# Side-chain swaps in a nanobody against a PIN domain-containing protein

The target is a PIN domain-containing protein from unclassified Candidatus Bathyarchaeota.

Target sequence, possibly a single domain of the protein: MAGRAEAVIDASVVVKWFSEEEGTQSALKLRGEHIDGVMTLMAPDLLLYEVANALRYKPGFNEEKVGMAIGDLMDIQIDLIVPSRELVERSTALAYEYDITVYDSCYLALSEAMGVSLQTSDKRFYDNAKASGRLEHI

Starting nanobody, numbered sequentially along the chain: QVQLQESGGGLVQPGGSLRLSCAASGTIPSINSVGWYRQAPGKERELVASILFLRVTIYAESVEGRFTISRDNVKNTLYLQMNSLKPEDTAMYYCRDITTDSWGQGTQVTVSS

Predicted structure:
Amino acid sequence: MAGRAEAVIDASVVVKWFSEEEGTQSALKLRGEHIDGVMTLMAPDLLLYEVANALRYKPGFNEEKVGMAIGDLMDIQIDLIVPSRELVERSTALAYEYDITVYDSCYLALSEAMGVSLQTSDKRFYDNAKASGRLEHI
Amino acid sequence: QVQLQESGGGLVQPGGSLRLSCAASGTIPSINSVGWYRQAPGKERELVASILFLRVTIYAESVEGRFTISRDNVKNTLYLQMNSLKPEDTAMYYCRDITTDSWGQGTQVTVSS
Repeated sequence: MAGRAEAVIDASVVVKWFSEEEGTQSALKLRGEHIDGVMTLMAPDLLLYEVANALRYKPGFNEEKVGMAIGDLMDIQIDLIVPSRELVERSTALAYEYDITVYDSCYLALSEAMGVSLQTSDKRFYDNAKASGRLEHI
Repeated sequence: QVQLQESGGGLVQPGGSLRLSCAASGTIPSINSVGWYRQAPGKERELVASILFLRVTIYAESVEGRFTISRDNVKNTLYLQMNSLKPEDTAMYYCRDITTDSWGQGTQVTVSS
């Protein structure tokens, strides 16, 4: 791979970095490629809250461990994108178009704005928005 | 590729302690998730403890508070300290580099009076 690949990831991918389930190996591969500089991973800053919330309900996690996980996630310097007016407006339009939540569509809007694919392990999100042509299910 | 070798198993009385070691033949990146698993006869392999990502430790409910996972990245060695051992802890214990899905060959732990 000569050039650096780029992708948006959502919380469903990051959660698999902390749990063993179907798709965990593919999710860990993306993490490794980011750390190795082969892939640039990005996401809306909402990612941090979604990951924290998801981990809160995982067996073996507590307040301290969720905090450590979020710290580890931030330490690898995924490009976290703050909302802009334009991004939120586009997220809203996509939510109506695909009948998905704005919490999901903000990832899709970012992938559109950056011209990159959105990597997700969320089957429901993938099925609802796959017509966009931007999602890859892992 | 990197070979994993467990040691430190054996026979111990209930309430006793053992320390398992897992030596790697090469470098395991510090970012790799690593873990200990066990399999009792006739049962499926189950997670005992893991270090996920950089430093998040996760334990099976049945061993929480009794077992401690740790790693020494300089020595490329993963450890499992097992205290207050019970007969139900009897199993073959395996170490694993979770990120690469690489397994050791196992070390037997038997807890019997």

All structures and binding outcomes here are computed, and none is measured.

1. When introduced into the starting binder, I31P/F53Y is predicted to impair binding severely. Originally, binder Ile31 in CDR1 lies against target Ile35 and forms a backbone hydrogen bond with target Arg31, while binder Phe53 in CDR2 sits among target Trp17, Phe18, Arg31, Asp72, Leu73 and Ile76. The variant cannot be placed reliably. Proline may distort CDR1, or the added hydroxyl may suit this largely hydrophobic pocket poorly.

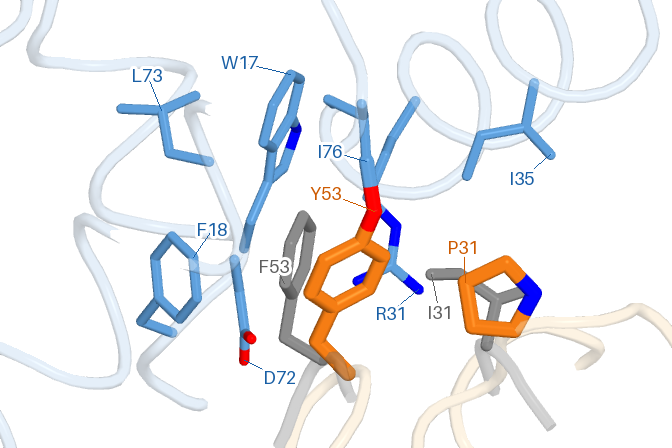
I31P/F53Y near target Trp17, Phe18, Arg31, Ile35 and Ile76, with old side chains gray, new ones orange and target residues blue. Throughout, dashed lines are the polar contacts of just the one model drawn; the discussion ignores those that don't recur across predictions.

2. If the binder takes on I98G, its predicted engagement with the target is impaired. Binder Ile98 in CDR3 forms a backbone hydrogen bond with target Gln25, whereas the variant has no dependable bound arrangement. Glycine can still make backbone bonds, so lost bulk or added loop flexibility is a plausible cause. The starting design remains the incumbent.

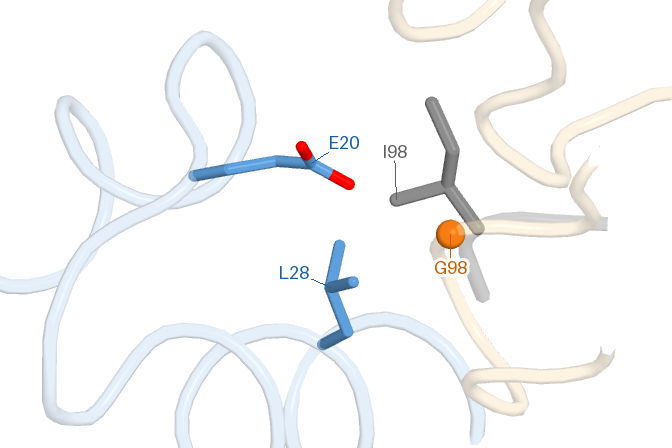
I98G beside target Glu20 and Leu28.

3. The I31T/T99N variant looks, by prediction, like a better binder than the incumbent. Binder Thr31 keeps isoleucine's contacts with target Arg31 and Ile35. In CDR3, binder Thr99 only grazes target Gln25, Leu28 and Arg31, whereas Asn99 settles against that leucine. The closer fit may explain the gain, although neither swap is tested alone. Both are carried forward.

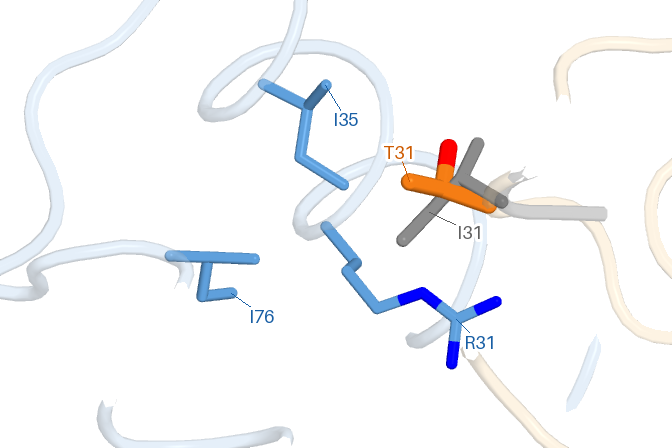
I31T with target Arg31, Ile35 and Ile76.

4. Predicted binding after R55K/V56Y is reduced. Binder Lys55 keeps arginine's backbone hydrogen bond and salt bridge to target Asp72, adds a bridge to target Asp75 and leaves target Met68. Binder Tyr56, like valine, touches target Phe61 and Ala69, but trades Met68 for Phe18, Lys65 and a backbone bond to Asp72. Binder Leu52 gains a backbone bond to target Arg31. However, binder Thr57 loses its backbone bond to target Lys65, and binder Ile58 leaves target Gly60 and Phe61, suggesting that this end of CDR2 is displaced. Neither swap is kept.

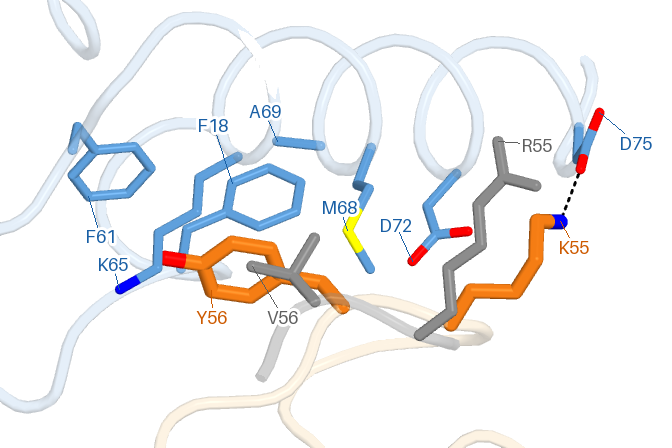
R55K/V56Y among target Phe18, Phe61, Lys65, Met68, Asp72 and Asp75.

5. If S33R/L54Y is introduced, binding is expected to weaken greatly. In the incumbent, binder Ser33 hydrogen-bonds to target Arg31, and binder Leu54 rests on target Asp72 and forms a backbone bond with it. No convincing complex emerges for the variant, which is dropped. A long, positive side chain near the target arginine could crowd or repel it, but the tyrosine may also contribute.

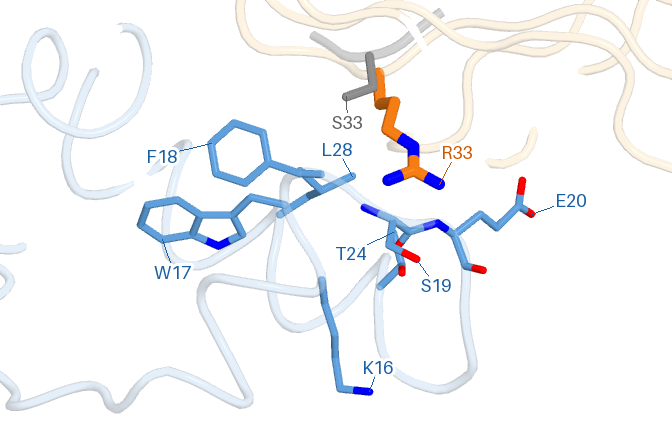
S33R near target Trp17, Phe18, Glu20, Thr24 and Leu28.

6. When introduced into the incumbent, I98E sharply impairs modelled binding. The backbone bond to target Gln25 survives, but binder Glu98 brings a negative charge close to target Glu20, and binder framework residue Tyr37 loses its hydrogen bond to that target glutamate. Repulsion between the carboxylates is the likely cause, and the binder keeps Ile98.

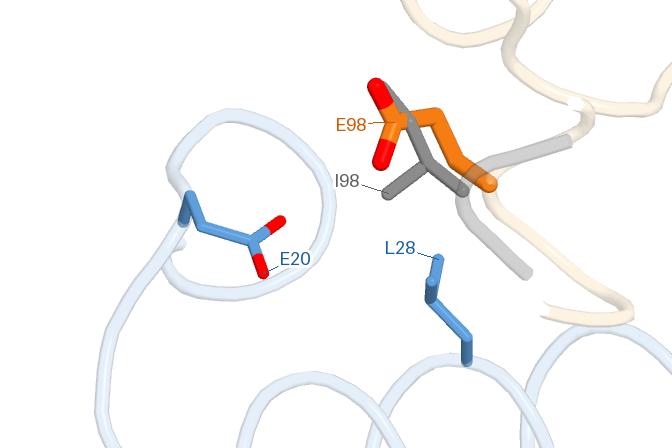
I98E beside target Glu20 and Leu28.

7. If the binder takes on T31V/L52F, its predicted engagement is roughly preserved. Binder Val31 makes the same contacts as threonine with target Arg31 and Ile35. Binder Phe52 retains leucine's contact with target Phe18 and extends to target Ser19 and Glu20, while binder Val56 also reaches that phenylalanine. The extra contact brings no clear benefit, so the incumbent stands.

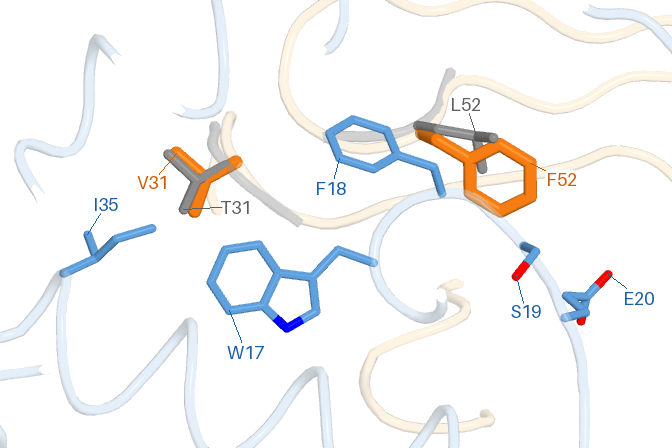
T31V/L52F with target Trp17, Phe18, Ser19, Glu20 and Ile35.

8. The I58V/I98G variant looks like a far worse binder than the incumbent in the predictions. Binder Ile58 lies against target Gly60 and Phe61, but the shorter valine only skims target Phe61 and Lys65. Binder Gly98 retains the backbone bond to target Gln25. Elsewhere, binder Leu52 and Val56 gain contacts with target Arg31 and Phe18, respectively, and binder Arg55 leaves target Met68. Removing hydrophobic bulk from both loops probably outweighs the gains, and the pair is discarded.

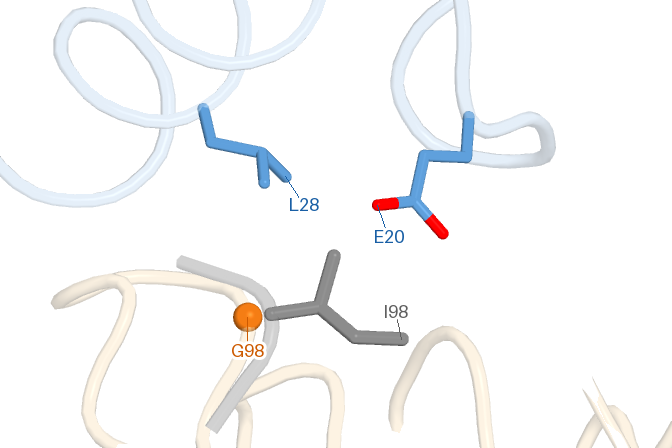
I98G with target Glu20 and Leu28.

9. Computed binding after S33A/L54T is reduced. Binder Ala33 lacks the hydroxyl with which serine can bond to target Arg31, and now hardly meets it. Binder Thr54 loses leucine's packing and backbone bond at target Asp72, keeping only a glancing contact. Either loss could account for the decline, and neither swap is retained.

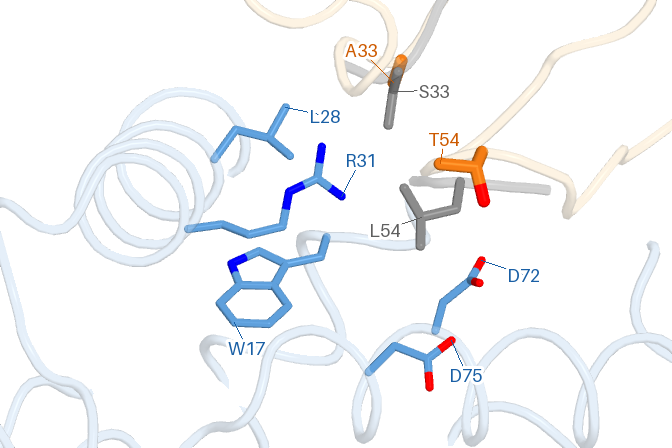
S33A/L54T near target Trp17, Leu28, Arg31, Asp72 and Asp75.

10. If T57Q/N99F is introduced, binding is predicted to weaken greatly. Binder Gln57 preserves threonine's backbone bond to target Lys65, and binder Phe99 rests on target Leu28 as asparagine does. Binder Leu52 gains contact with target Phe61, while binder Leu54 loses its backbone bond to target Asp72. That loss may matter, but the contacts do not readily explain so large a decline. The incumbent is unchanged.

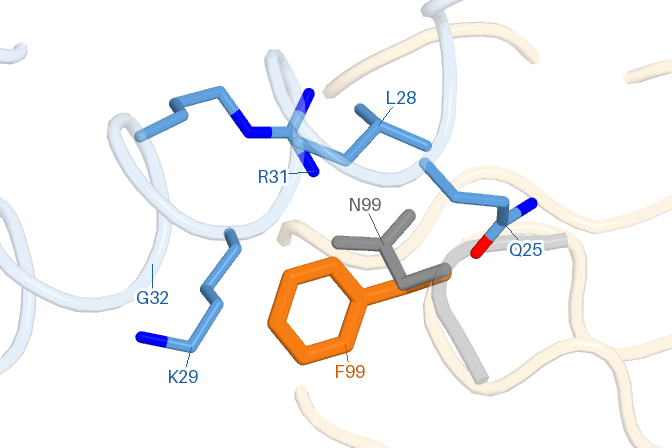
N99F beside target Gln25, Leu28, Lys29, Arg31 and Gly32.

11. When introduced into the incumbent, F53L/R55M improves predicted binding. Binder Leu53 gives up phenylalanine's contact with target Trp17 but still meets target Phe18, Arg31, Asp72 and Ile76. Binder Met55 keeps the backbone bond to target Asp72, losing the salt bridge and the contact with target Met68. New backbone bonds join binder Leu52 to target Arg31 and binder Val56 to target Asp72, and the valine shifts from target Phe61 to Phe18. The smaller side chains may together let the CDR2 backbone seat better. Both swaps are carried forward.

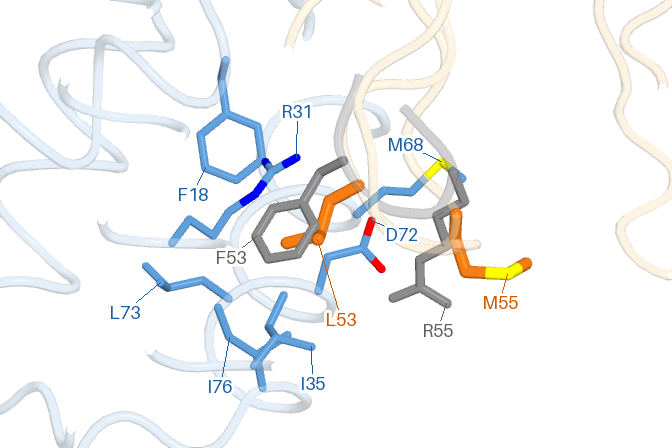
F53L/R55M among target Phe18, Arg31, Met68, Asp72 and Ile76.

12. If the binder takes on I98L/D101T, its engagement is expected to be impaired. Binder Leu98 loses isoleucine's backbone bond to target Gln25 and only brushes target Glu20 and Leu28. Binder residue 101 scarcely reaches target Gln25 before or after, and binder Leu52 gains contact with target Phe61. Altered branching at binder position 98 may shift CDR3, though the swaps are not separated. Both are dropped.

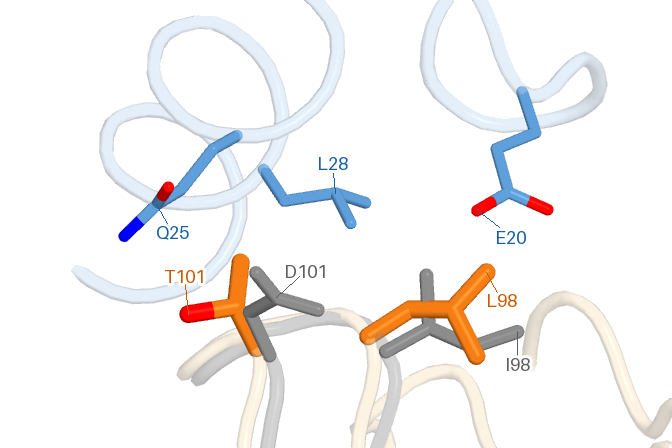
I98L/D101T with target Glu20, Gln25 and Leu28.

13. The L52V variant is modelled as a much worse binder than the incumbent. Binder Val52 still touches target Phe18 but lacks leucine's backbone bond to target Arg31, and binder Val56 loses its own contact with the phenylalanine. Valine is shorter and branches nearer the backbone, which may change how CDR2 lies on the target. The binder keeps Leu52.

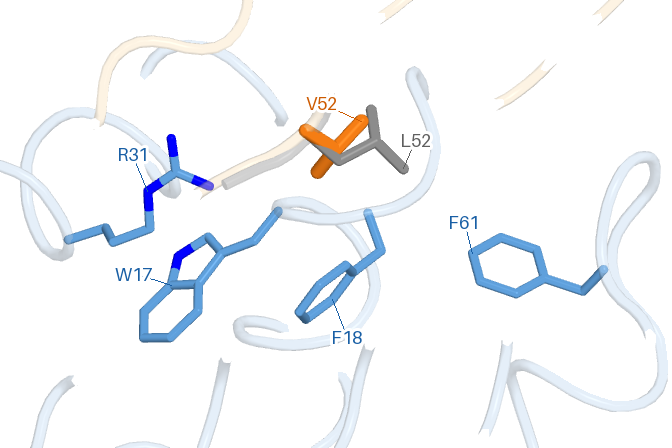
L52V near target Trp17, Phe18, Arg31 and Phe61.

14. Predicted binding after T31Y/L53K is greatly reduced. In the incumbent, binder Thr31 meets target Arg31 and Ile35, and binder Leu53 occupies the pocket by target Phe18 and Ile76. The variant's position on the target is uncertain. Lysine would plausibly bury a positive charge near target Arg31, and tyrosine may be too bulky for its site. Neither is adopted.

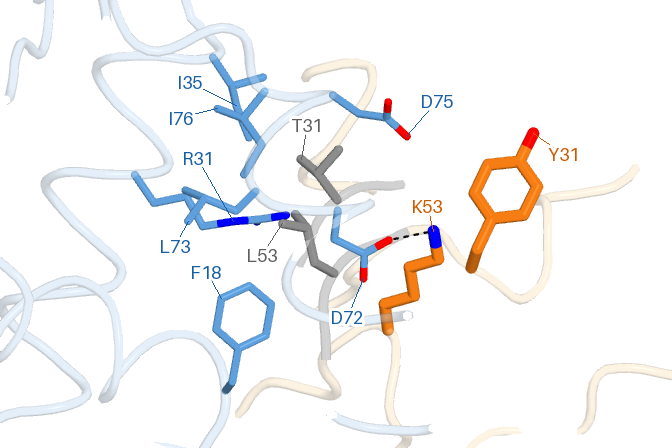
T31Y/L53K with target Phe18, Arg31, Ile35, Asp72 and Ile76.

15. If L53I/L54I is introduced, computed binding weakens drastically. Binder Leu53 and Leu54 both lie against target Asp72, with the latter also forming a backbone bond, but the variant yields no trustworthy complex. Since isoleucine matches leucine in size and is similarly hydrophobic, shape is the probable cause: branching beside the backbone may strain the loop at either position. Both leucines stay.

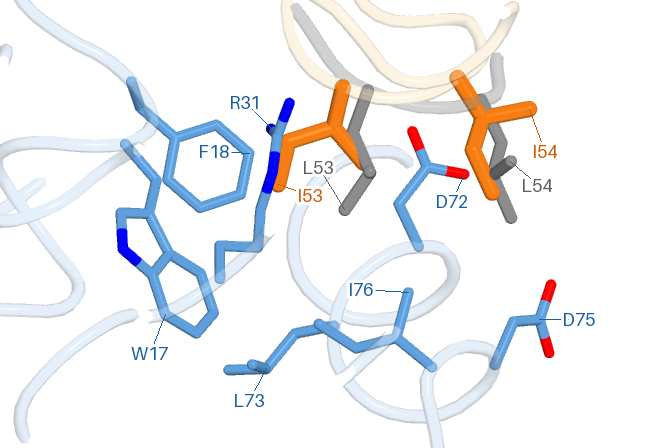
L53I/L54I among target Trp17, Phe18, Arg31, Asp72 and Ile76.

16. When introduced into the incumbent, S33T is predicted to improve binding. Binder Thr33 keeps serine's hydrogen bond to target Arg31, and binder Ile98 now rests against target Leu28. The added methyl group may steady the neighbouring packing while leaving the hydroxyl available. The swap is carried forward.

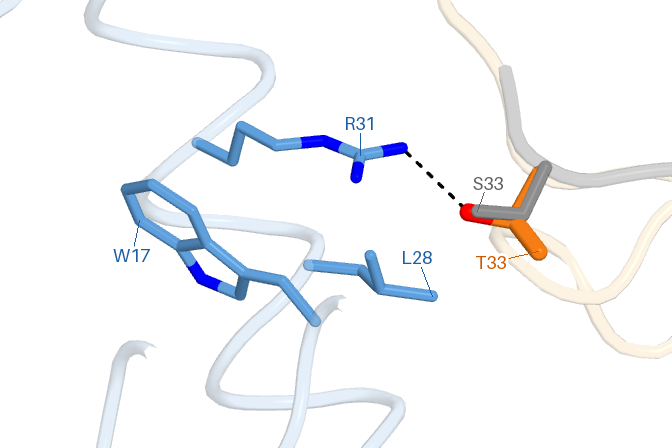
S33T beside target Trp17, Leu28 and Arg31.

17. If the binder takes on N32H/R96G, its predicted engagement is severely impaired. Binder residue 32 only grazes target Arg31, whether asparagine or histidine. Binder Arg96 in CDR3 forms a salt bridge with target Glu20, whereas glycine makes no lasting target contact. Binder Tyr37 and Asp101 gain packing against target Glu20 and Gln25, respectively, which apparently cannot compensate. The lost charge pair is the likeliest cause, although it is not isolated, and the variant is dropped.

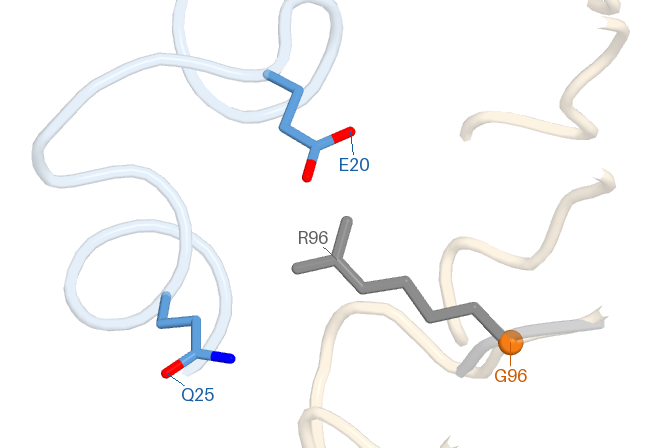
R96G with target Glu20 and Gln25.

The best design overall carries I31T/S33T/F53L/R55M/T99N. It has a confidently modelled interface and is predicted to bind far better than the starting nanobody.

Final sequence: QVQLQESGGGLVQPGGSLRLSCAASGTIPSTNTVGWYRQAPGKERELVASILLLMVTIYAESVEGRFTISRDNVKNTLYLQMNSLKPEDTAMYYCRDINTDSWGQGTQVTVSS

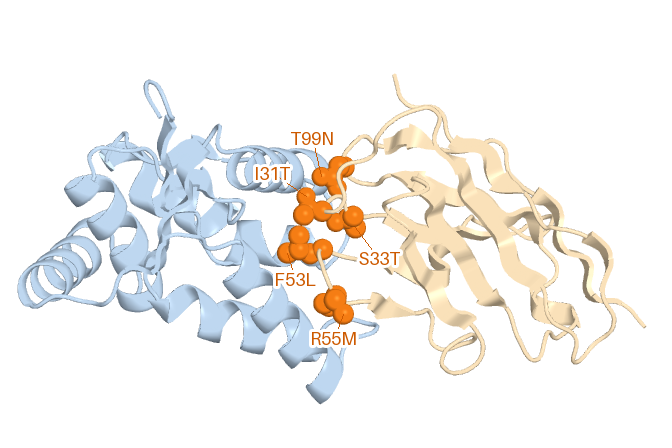
The whole final complex, with the target pale blue, the binder pale orange and side chains that differ from the start as orange spheres.

Against this target, the predictions favor a largely hydrophobic CDR2 that makes backbone hydrogen bonds with target Arg31, Lys65 and Asp72. Leucines suit binder positions 52 to 54, around target Phe18, Asp72 and Ile76. Binder Val56, Thr57 and Ile58 extend the interface across target Met68, Ala69, Lys65 and Phe61. Binder Met55 is favored together with Leu53, so a salt bridge to target Asp72 appears dispensable.

In the binder's CDR1, the predictions favor a compact residue such as threonine at 31 and a small hydroxyl side chain at 33, preferably threonine, to bond with target Arg31. They also favor keeping binder Tyr37 and the positive Arg96 paired with target Glu20, and binder Ile98 and Asn99 against target Leu28.

Single swaps argue against valine at binder position 52 and against glycine or a negative charge at 98. Paired swaps argue, less specifically, against polar or charged residues at binder position 53, branching beside the backbone at 53 or 54, bulky replacements at 31, 33 or 56, and shortening at 58 or 96. Added contacts alone do not reliably improve predicted binding, particularly when existing hydrogen bonds are lost in exchange.